# Reading mutations in a minibinder against SarZ

The target is SarZ, a bacterial helix-turn-helix transcriptional regulator: MTKTKKSSNLTLDKQICFSLYSASNAMGRAYRPLLKELDLTYLQYIVMMVLWQHSTMNVKELGSKIHLDSGTLTPLLKRLETKCLINRLRSKEDERVMIISLTVDGRDLQHQAEQVPNEMLCKARMTMEELVALKQGCDLLLANLNNQ

The starting design is a 69-residue minibinder: SEEELRRAAYEVVRLLYQSEELGLEFVEGVEDPKMREQLRELVRVAIKLGPESISPSDIELMVLYALSQ

Computed backbone of the complex, before any changes:
């Protein structure tokens, strides 16, 4: 009757989700040697970048900026506190609010991190247009999924 | 300087949103030749992608890229 083989749309090479998964993992691997010099994991580095820009914020605000719930974020913050890079203090106005701030050592670590963005750009070997388009595509996907 | 490039990048994107001519006029008025060329590349990218689609964080990425060159 028929000898036809039909290609399934459920192959990994047709899936945008696999491209995102693979690229994210490759970025993590590329960051690893750079972040070893800072004694930071990738997620710790993301948190530190937010704090270098904003100096202090509460845990919920931080979680919103980096898209992590507080249950995932709290153990990461405890590790940063143990490294003496941040302080965690309860708000005097509302004891349910935890305030995160940089220590002097946490602030000073920024200087050692200044080359990381440039070195990652060199590793990516993409044009300005390609990088901005990729970022915009990711931002759009994230916004659309968060509005579900 | 980095601050001057950042400020100019934000201004040129704002002008491009109003009209392509305003953005191009702004860039050609920049005195520093290196900064002028950096902003020319930024303008080319912004026009191609659509200036109204360029966010503040996209501008920061373009500035970072330009400084890395």
């Amino acid at each position: 009757m028929t000898k036809t083989k039909k290609s399934s749309n459920l192959t990994l090479d047709k899936q945008i989700c696999f491209s995102l998964y693979s690229a994210s993992n490759a970025m993590g691997r590329a960051y690893r040697p750079l972040l070893k010099e800072l004694d930071l994991t990738y997620l710790q580095y993301i948190v530190m970048m937010v704090l270098w820009q904003h100096s202090t914020m509460n845990v919920k605000e931080l979680g919103s900026k980096i898209h992590l719930d507080s249950g995932t974020l709290t153990p990461l913050l405890k590790r940063l506190e143990t490294k003496c890079l941040i302080n965690r203090l309860r708000s005097k106005e509302d004891e349910r609010v935890m305030i995160i701030s940089l220590t002097v050592d946490g602030r000073d670590l920024q200087h050692q991190a200044e080359q990381v963005p440039n070195e990652m750009l060199c590793k990516a070997r993409m044009t300005m247009e390609e990088l901005v388009a990729l970022k915009q595509g990711c931002d759009l996907l994230l916004a659309n999924l968060n509005n579900q | 300087s980095e601050e001057e490039l950042r400020r100019a990048a934000y201004e040129v994107v704002r002008l491009l949103y109003q009209s392509e001519e305003l953005g191009l006029e702004f860039v050609e008025g920049v005195e520093d030749p290196k900064m002028r060329e950096q902003l020319r590349e930024l303008v080319r990218v912004a026009i191609k992608l659509g200036p109204e689609s360029i966010s503040p964080s996209d501008i920061e990425l373009m500035v970072l890229y330009a400084l890395s060159q």

The site is a mostly helical stretch of SarZ from Pro117 to Asp139. It combines nonpolar side chains, including Leu121, Met128, Leu131 and Val132, with the polar Glu129, Lys135 and Gln136. The binder faces it with helices 3 and 4 and the loop between them.

All structures and binding outcomes here are predictions, and none has been checked by experiment. Each step mutates the best design so far, called the incumbent, and is judged against it.

## Step 1: Tyr17→Arg

What happens when arginine replaces this tyrosine in binder helix 1?

Result: Predicted affinity is essentially unchanged. Neither side chain makes lasting contact with SarZ, which may explain the indifference. The starting design remains the incumbent.

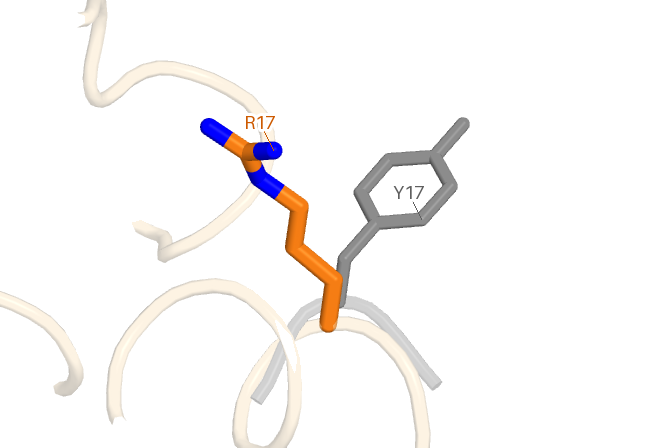
Tyr17→Arg, with the old side chain gray and the new one orange; target residues, blue in close-ups, are too distant to appear here. Only one of the repeated predictions is pictured each time, with dashes for its possible hydrogen bonds; the text goes by what most predictions agree on, which may be fewer bonds.

## Step 2: Leu42→Arg/Tyr65→Lys

How does the binder fare with new positive charges in helices 3 and 4?

Result: The pair is predicted to be strongly deleterious and is dropped. Binder Tyr65 lies against target Thr127, Met128 and Leu131, while Leu42 only grazes Met128. The variant cannot be placed reliably on SarZ. Trading an aromatic ring for a charge on this nonpolar surface is a plausible cause, but the mutations' effects cannot be separated.

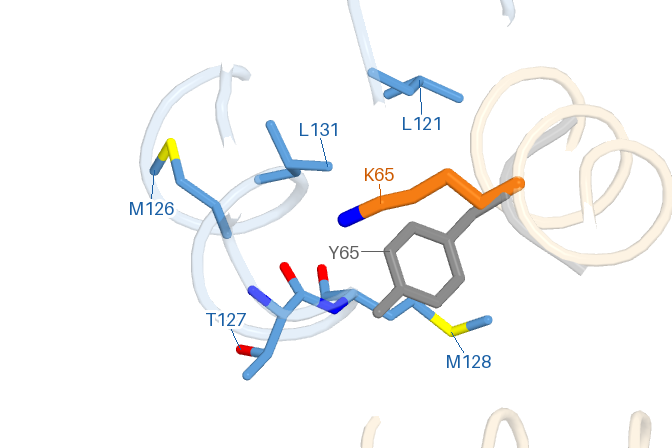
Tyr65→Lys overlaid on the earlier pose, with target Leu121, Met126, Thr127, Met128 and Leu131.

## Step 3: Leu61→Asp

What does aspartate do in place of this helix 4 leucine?

Result: Predicted affinity is much lower, so leucine stays. It nestles against target Leu131, Val132 and Lys135, whereas the variant has no dependable binding arrangement. Aspartate could in principle pair with Lys135, but burying its charge beside hydrophobic side chains probably costs too much.

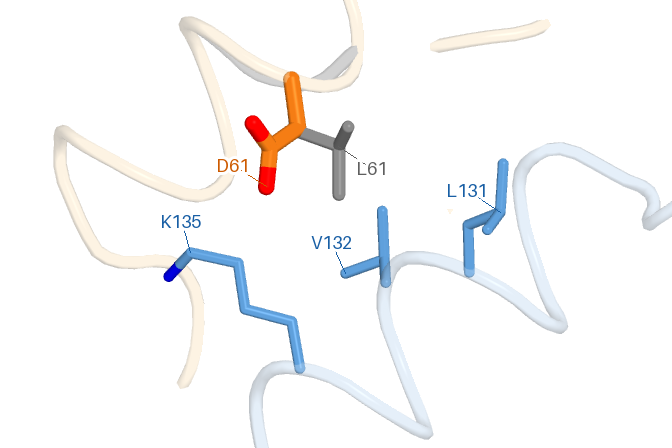
Leu61→Asp overlaid on the earlier pose, with target Leu131, Val132 and Lys135.

## Step 4: Val45→Tyr

How does an aromatic ring at this helix 3 position affect the design?

Result: It is predicted to be highly deleterious and is not kept. The binder's compact valine rests against target Met128 and Glu129. With tyrosine, the modelled complex becomes uncertain, suggesting too little room for the ring.

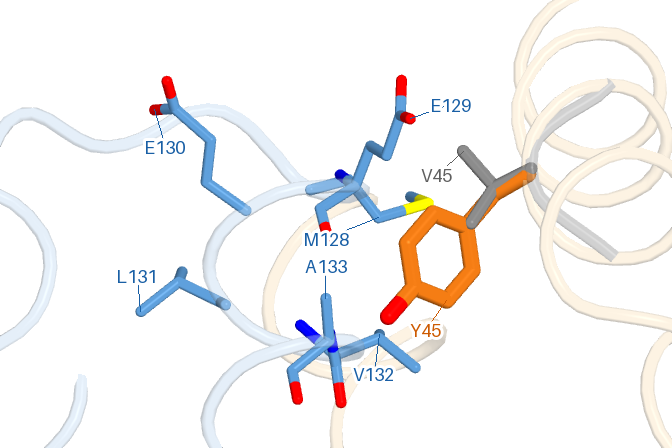
Val45→Tyr overlaid on the earlier pose, with target residues Met128 through Ala133.

## Step 5: Leu49→Asn

What follows when a helix 3 leucine becomes a polar residue of similar size?

Result: Predicted affinity is lower, and the incumbent stands. Binder Leu49 meets target Val132, while the asparagine variant finds no convincing placement. An amide is probably a poor partner for valine, whose side chain offers no hydrogen bonds to replace those made with water.

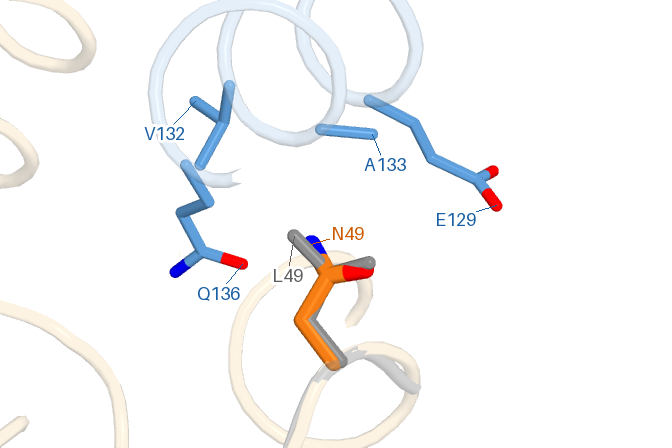
Leu49→Asn overlaid on the earlier pose, with target Glu129, Val132, Ala133 and Gln136.

## Step 6: Glu41→Trp

How does tryptophan compare with glutamate here in helix 3?

Result: The mutation is predicted to be deleterious and is set aside. Binder Glu41 leans on target Met128. Tryptophan often pairs well with methionine, yet this variant's position on SarZ is unresolved. Its bulk may be hard to accommodate.

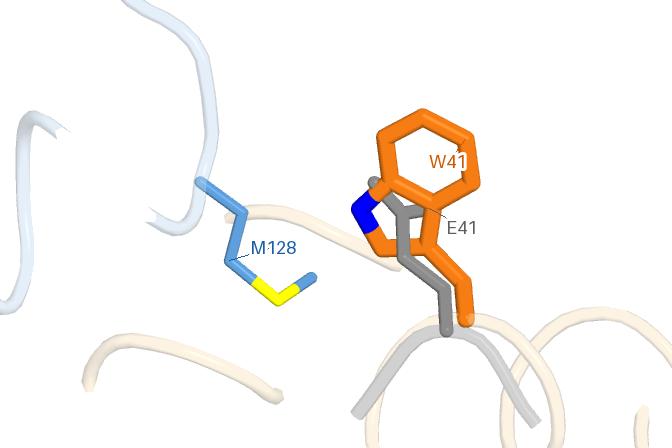
Glu41→Trp beside target Met128.

## Step 7: Met62→Gly

What is the effect of removing this helix 4 side chain?

Result: Predicted affinity is far lower, so methionine is retained. Binder Met62 fits against target Met128 and Val132, and no trustworthy complex emerges without it. Glycine presumably leaves a gap, and its flexibility may also weaken the helix.

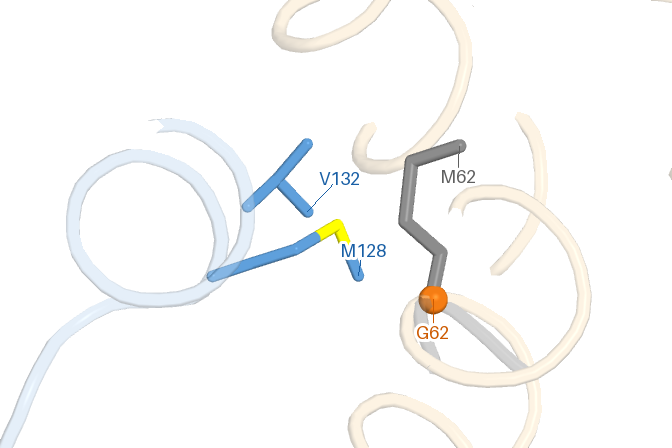
Met62→Gly overlaid on the earlier pose, with target Met128 and Val132.

## Step 8: Met62→Val

What if the same position takes valine?

Result: This too is predicted to be strongly deleterious, and the incumbent holds. The binding geometry is again uncertain. Taken with glycine, valine suggests that reaching target Met128 and Val132 requires length as well as nonpolar character, although both replacements also favor helices less than methionine does.

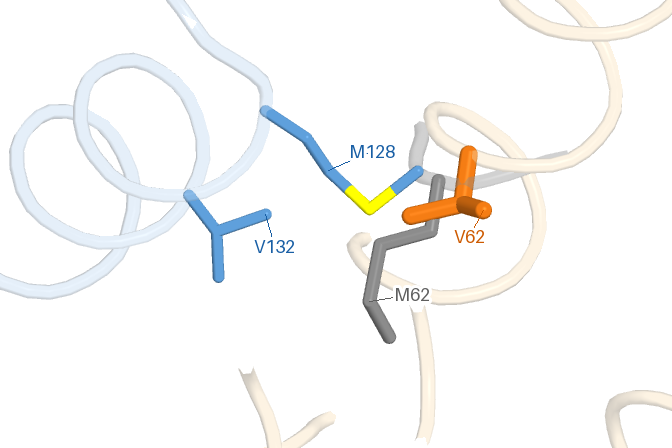
Met62→Val overlaid on the earlier pose, with target Met128 and Val132.

## Step 9: Val45→Ile

How does one extra carbon at this helix 3 position play out?

Result: Predicted affinity is lower, and valine stays. Its contacts with target Met128 and Glu129 give way to an ill-defined complex. Isoleucine costs less than the larger tyrosine, consistent with a tight space.

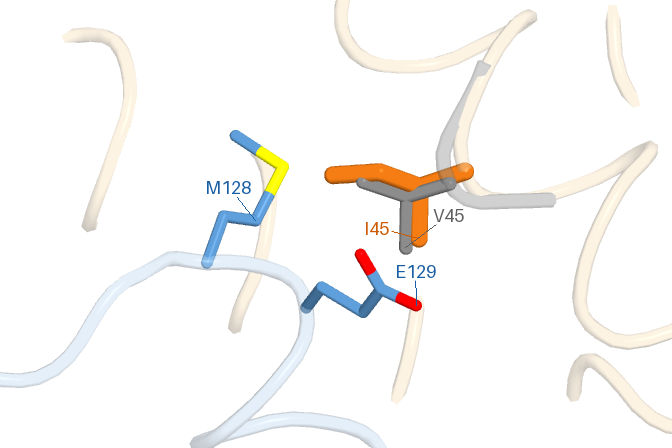
Val45→Ile beside target Met128 and Glu129.

## Step 10: Tyr17→Arg/Val43→Ala

What comes of combining the helix 1 arginine with an alanine in helix 3?

Result: Predicted affinity is higher, and both mutations enter the incumbent. Neither position steadily touches SarZ before or after, so contacts do not explain the gain. Tyr17→Arg alone is neutral, which points to Val43→Ala, acting either independently or together with the arginine.

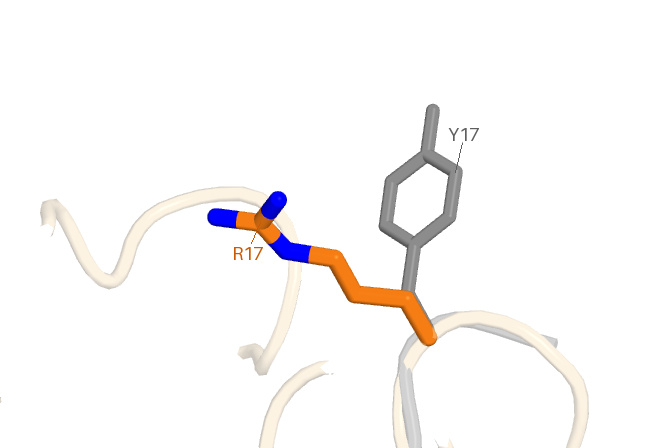
Tyr17→Arg, with no target residue near enough to draw.

## Step 11: Tyr65→Phe/Ser68→Ala

How does the design respond when these helix 4 side chains shed their hydroxyl groups?

Result: Predicted affinity is much lower, and neither mutation is kept. Binder Tyr65 covers target Thr127, Met128 and Leu131, while Ser68 brushes Asn118 and Leu121. The variant has no reliable placement despite retaining a ring. One or both hydroxyls may matter, but this step cannot say which.

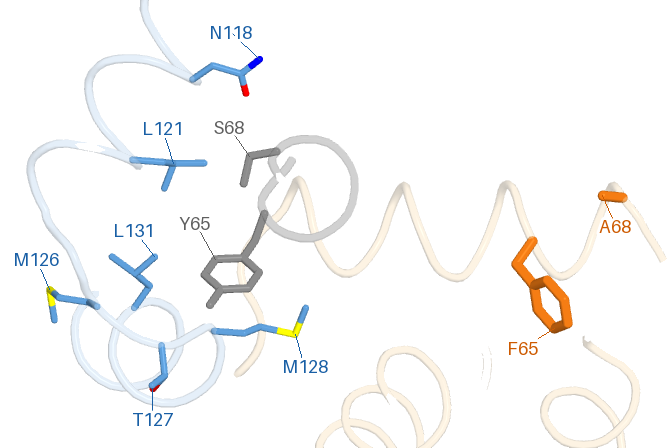
Tyr65→Phe/Ser68→Ala overlaid on the earlier pose, with target Asn118, Leu121, Met126, Thr127, Met128 and Leu131.

## Step 12: Ile54→Val

What does trimming a carbon do in the loop between helices 3 and 4?

Result: The change is predicted to be highly deleterious and is discarded. Binder Ile54 only skims target Val132 and Gln136, yet valine leaves the whole pose in doubt. Such light contact does not account for the loss; isoleucine may help support the loop's shape.

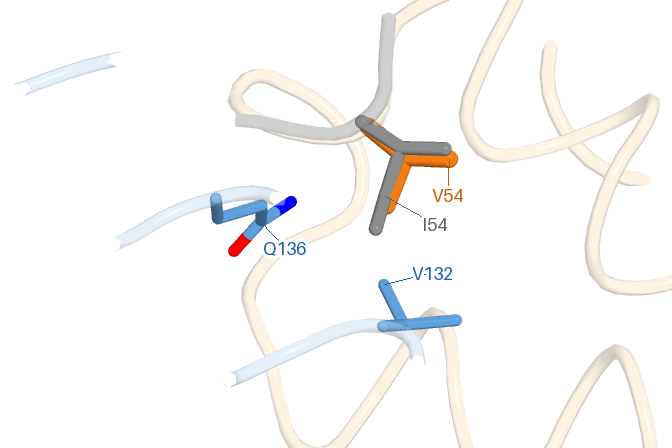
Ile54→Val beside target Val132 and Gln136.

## Step 13: Ser53→Lys

What happens when the neighboring loop serine becomes lysine?

Result: Predicted affinity is much higher, making this the new incumbent. Binder Ser53 hydrogen-bonds to target Gln136 through both backbone and side chain, and lysine keeps only the backbone bond. Elsewhere, binder Tyr65 gains a hydrogen bond to the backbone of target Met126. Lysine forms no salt bridge with SarZ, so the benefit may come from a subtle reseating of the binder.

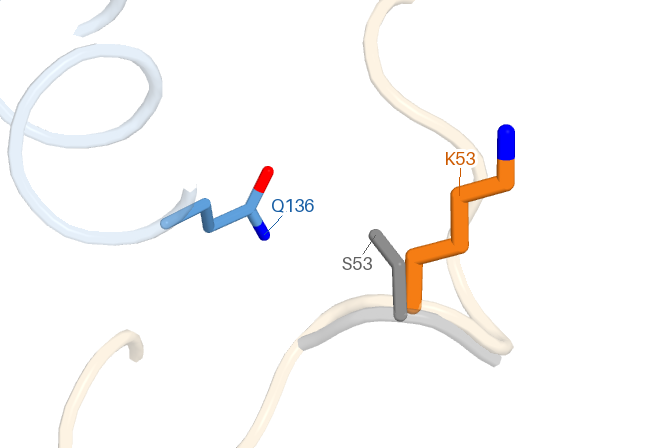
Ser53→Lys beside target Gln136.

## Step 14: Ala66→Trp

How does a large ring fare in place of this helix 4 alanine?

Result: It is predicted to be strongly deleterious, so alanine remains. Binder Ala66 hardly reaches target Met128, whereas tryptophan presses against it. However, binder Tyr65 loses its hydrogen bond to target Met126, suggesting that the added bulk disturbs the neighboring fit.

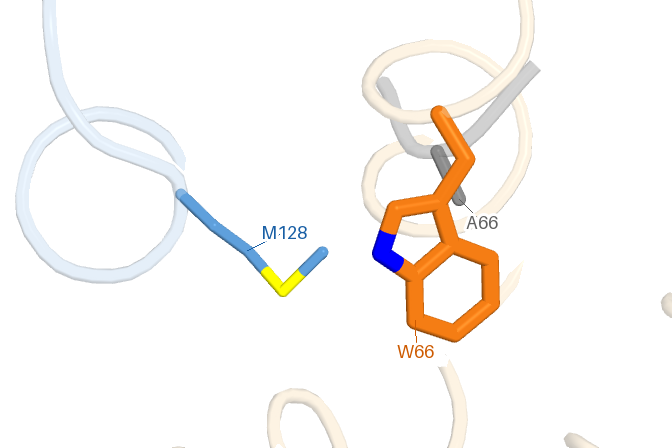
Ala66→Trp beside target Met128.

## Step 15: Leu22→Arg

What is the effect of exchanging a helix 2 leucine for arginine?

Result: The mutation is predicted to be beneficial and joins the incumbent. Neither residue has a persistent partner on SarZ, so the contacts leave this gain unexplained.

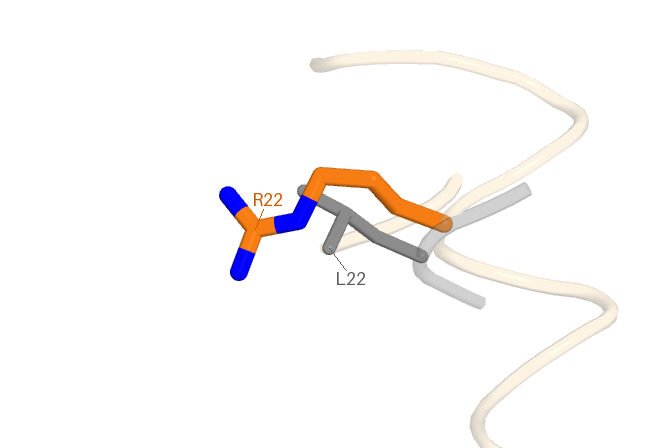
Leu22→Arg, with no target residue close enough to show.

## Step 16: Lys48→Arg

How does swapping one positive side chain for another in helix 3 turn out?

Result: The swap is predicted to be neutral, and the incumbent keeps lysine. Either residue lies along target Glu129 and forms a salt bridge with it, so they appear to do the same job.

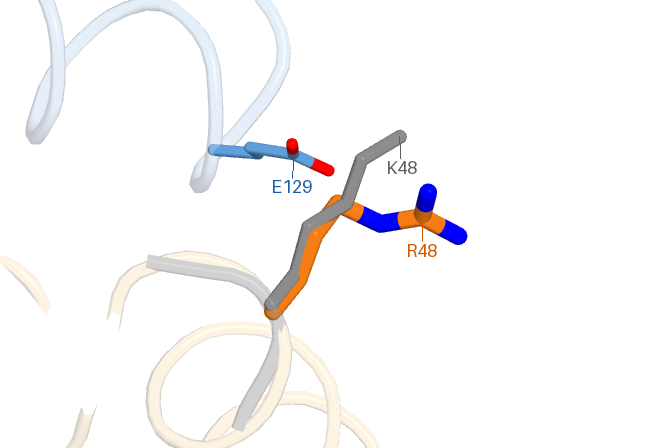
Lys48→Arg beside target Glu129.

## The resulting design and what SarZ asks of a binder

The best design carries Tyr17→Arg/Leu22→Arg/Val43→Ala/Ser53→Lys, and its predicted affinity is much higher than that of the start. Its interface is modelled with confidence.

Its sequence is: SEEELRRAAYEVVRLLRQSEERGLEFVEGVEDPKMREQLRELARVAIKLGPEKISPSDIELMVLYALSQ

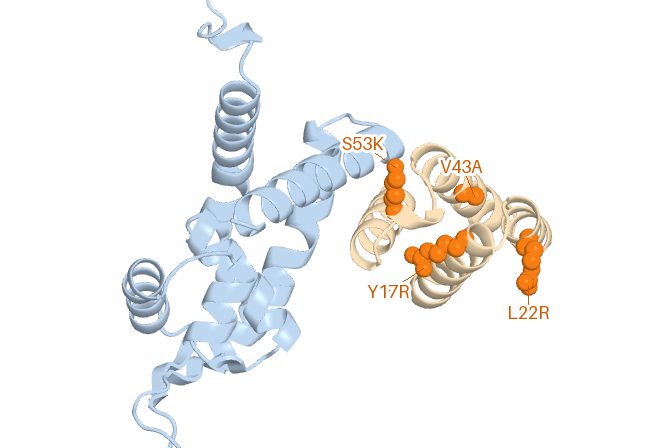
The whole final complex, with SarZ pale blue, the binder pale orange and the side chains that differ from the start as orange spheres.

The predictions favor a closely fitted nonpolar face over target Met128, Leu131 and Val132. On the binder, that means compact Val45, hydrophobic Leu49 and Leu61, and long, flexible Met62. Tyr65 adds a ring and a hydrogen bond to the backbone of target Met126, although it is only ever mutated alongside another residue.

Around this core, the models accept lysine or arginine at binder position 48, opposite target Glu129, and prefer Lys53 and Ile54 in the loop near target Gln136. Binder Ser57 and Asp58 make polar contacts with target Lys135, but no step tests their importance. Positions away from the interface can also raise predicted affinity, as Arg22 shows.

The predictions disfavor putting charged or polar residues in place of the core leucines, shortening Ile54 or Met62, and adding bulk at binder positions 41, 45 or 66, even when that bulk touches more of the target.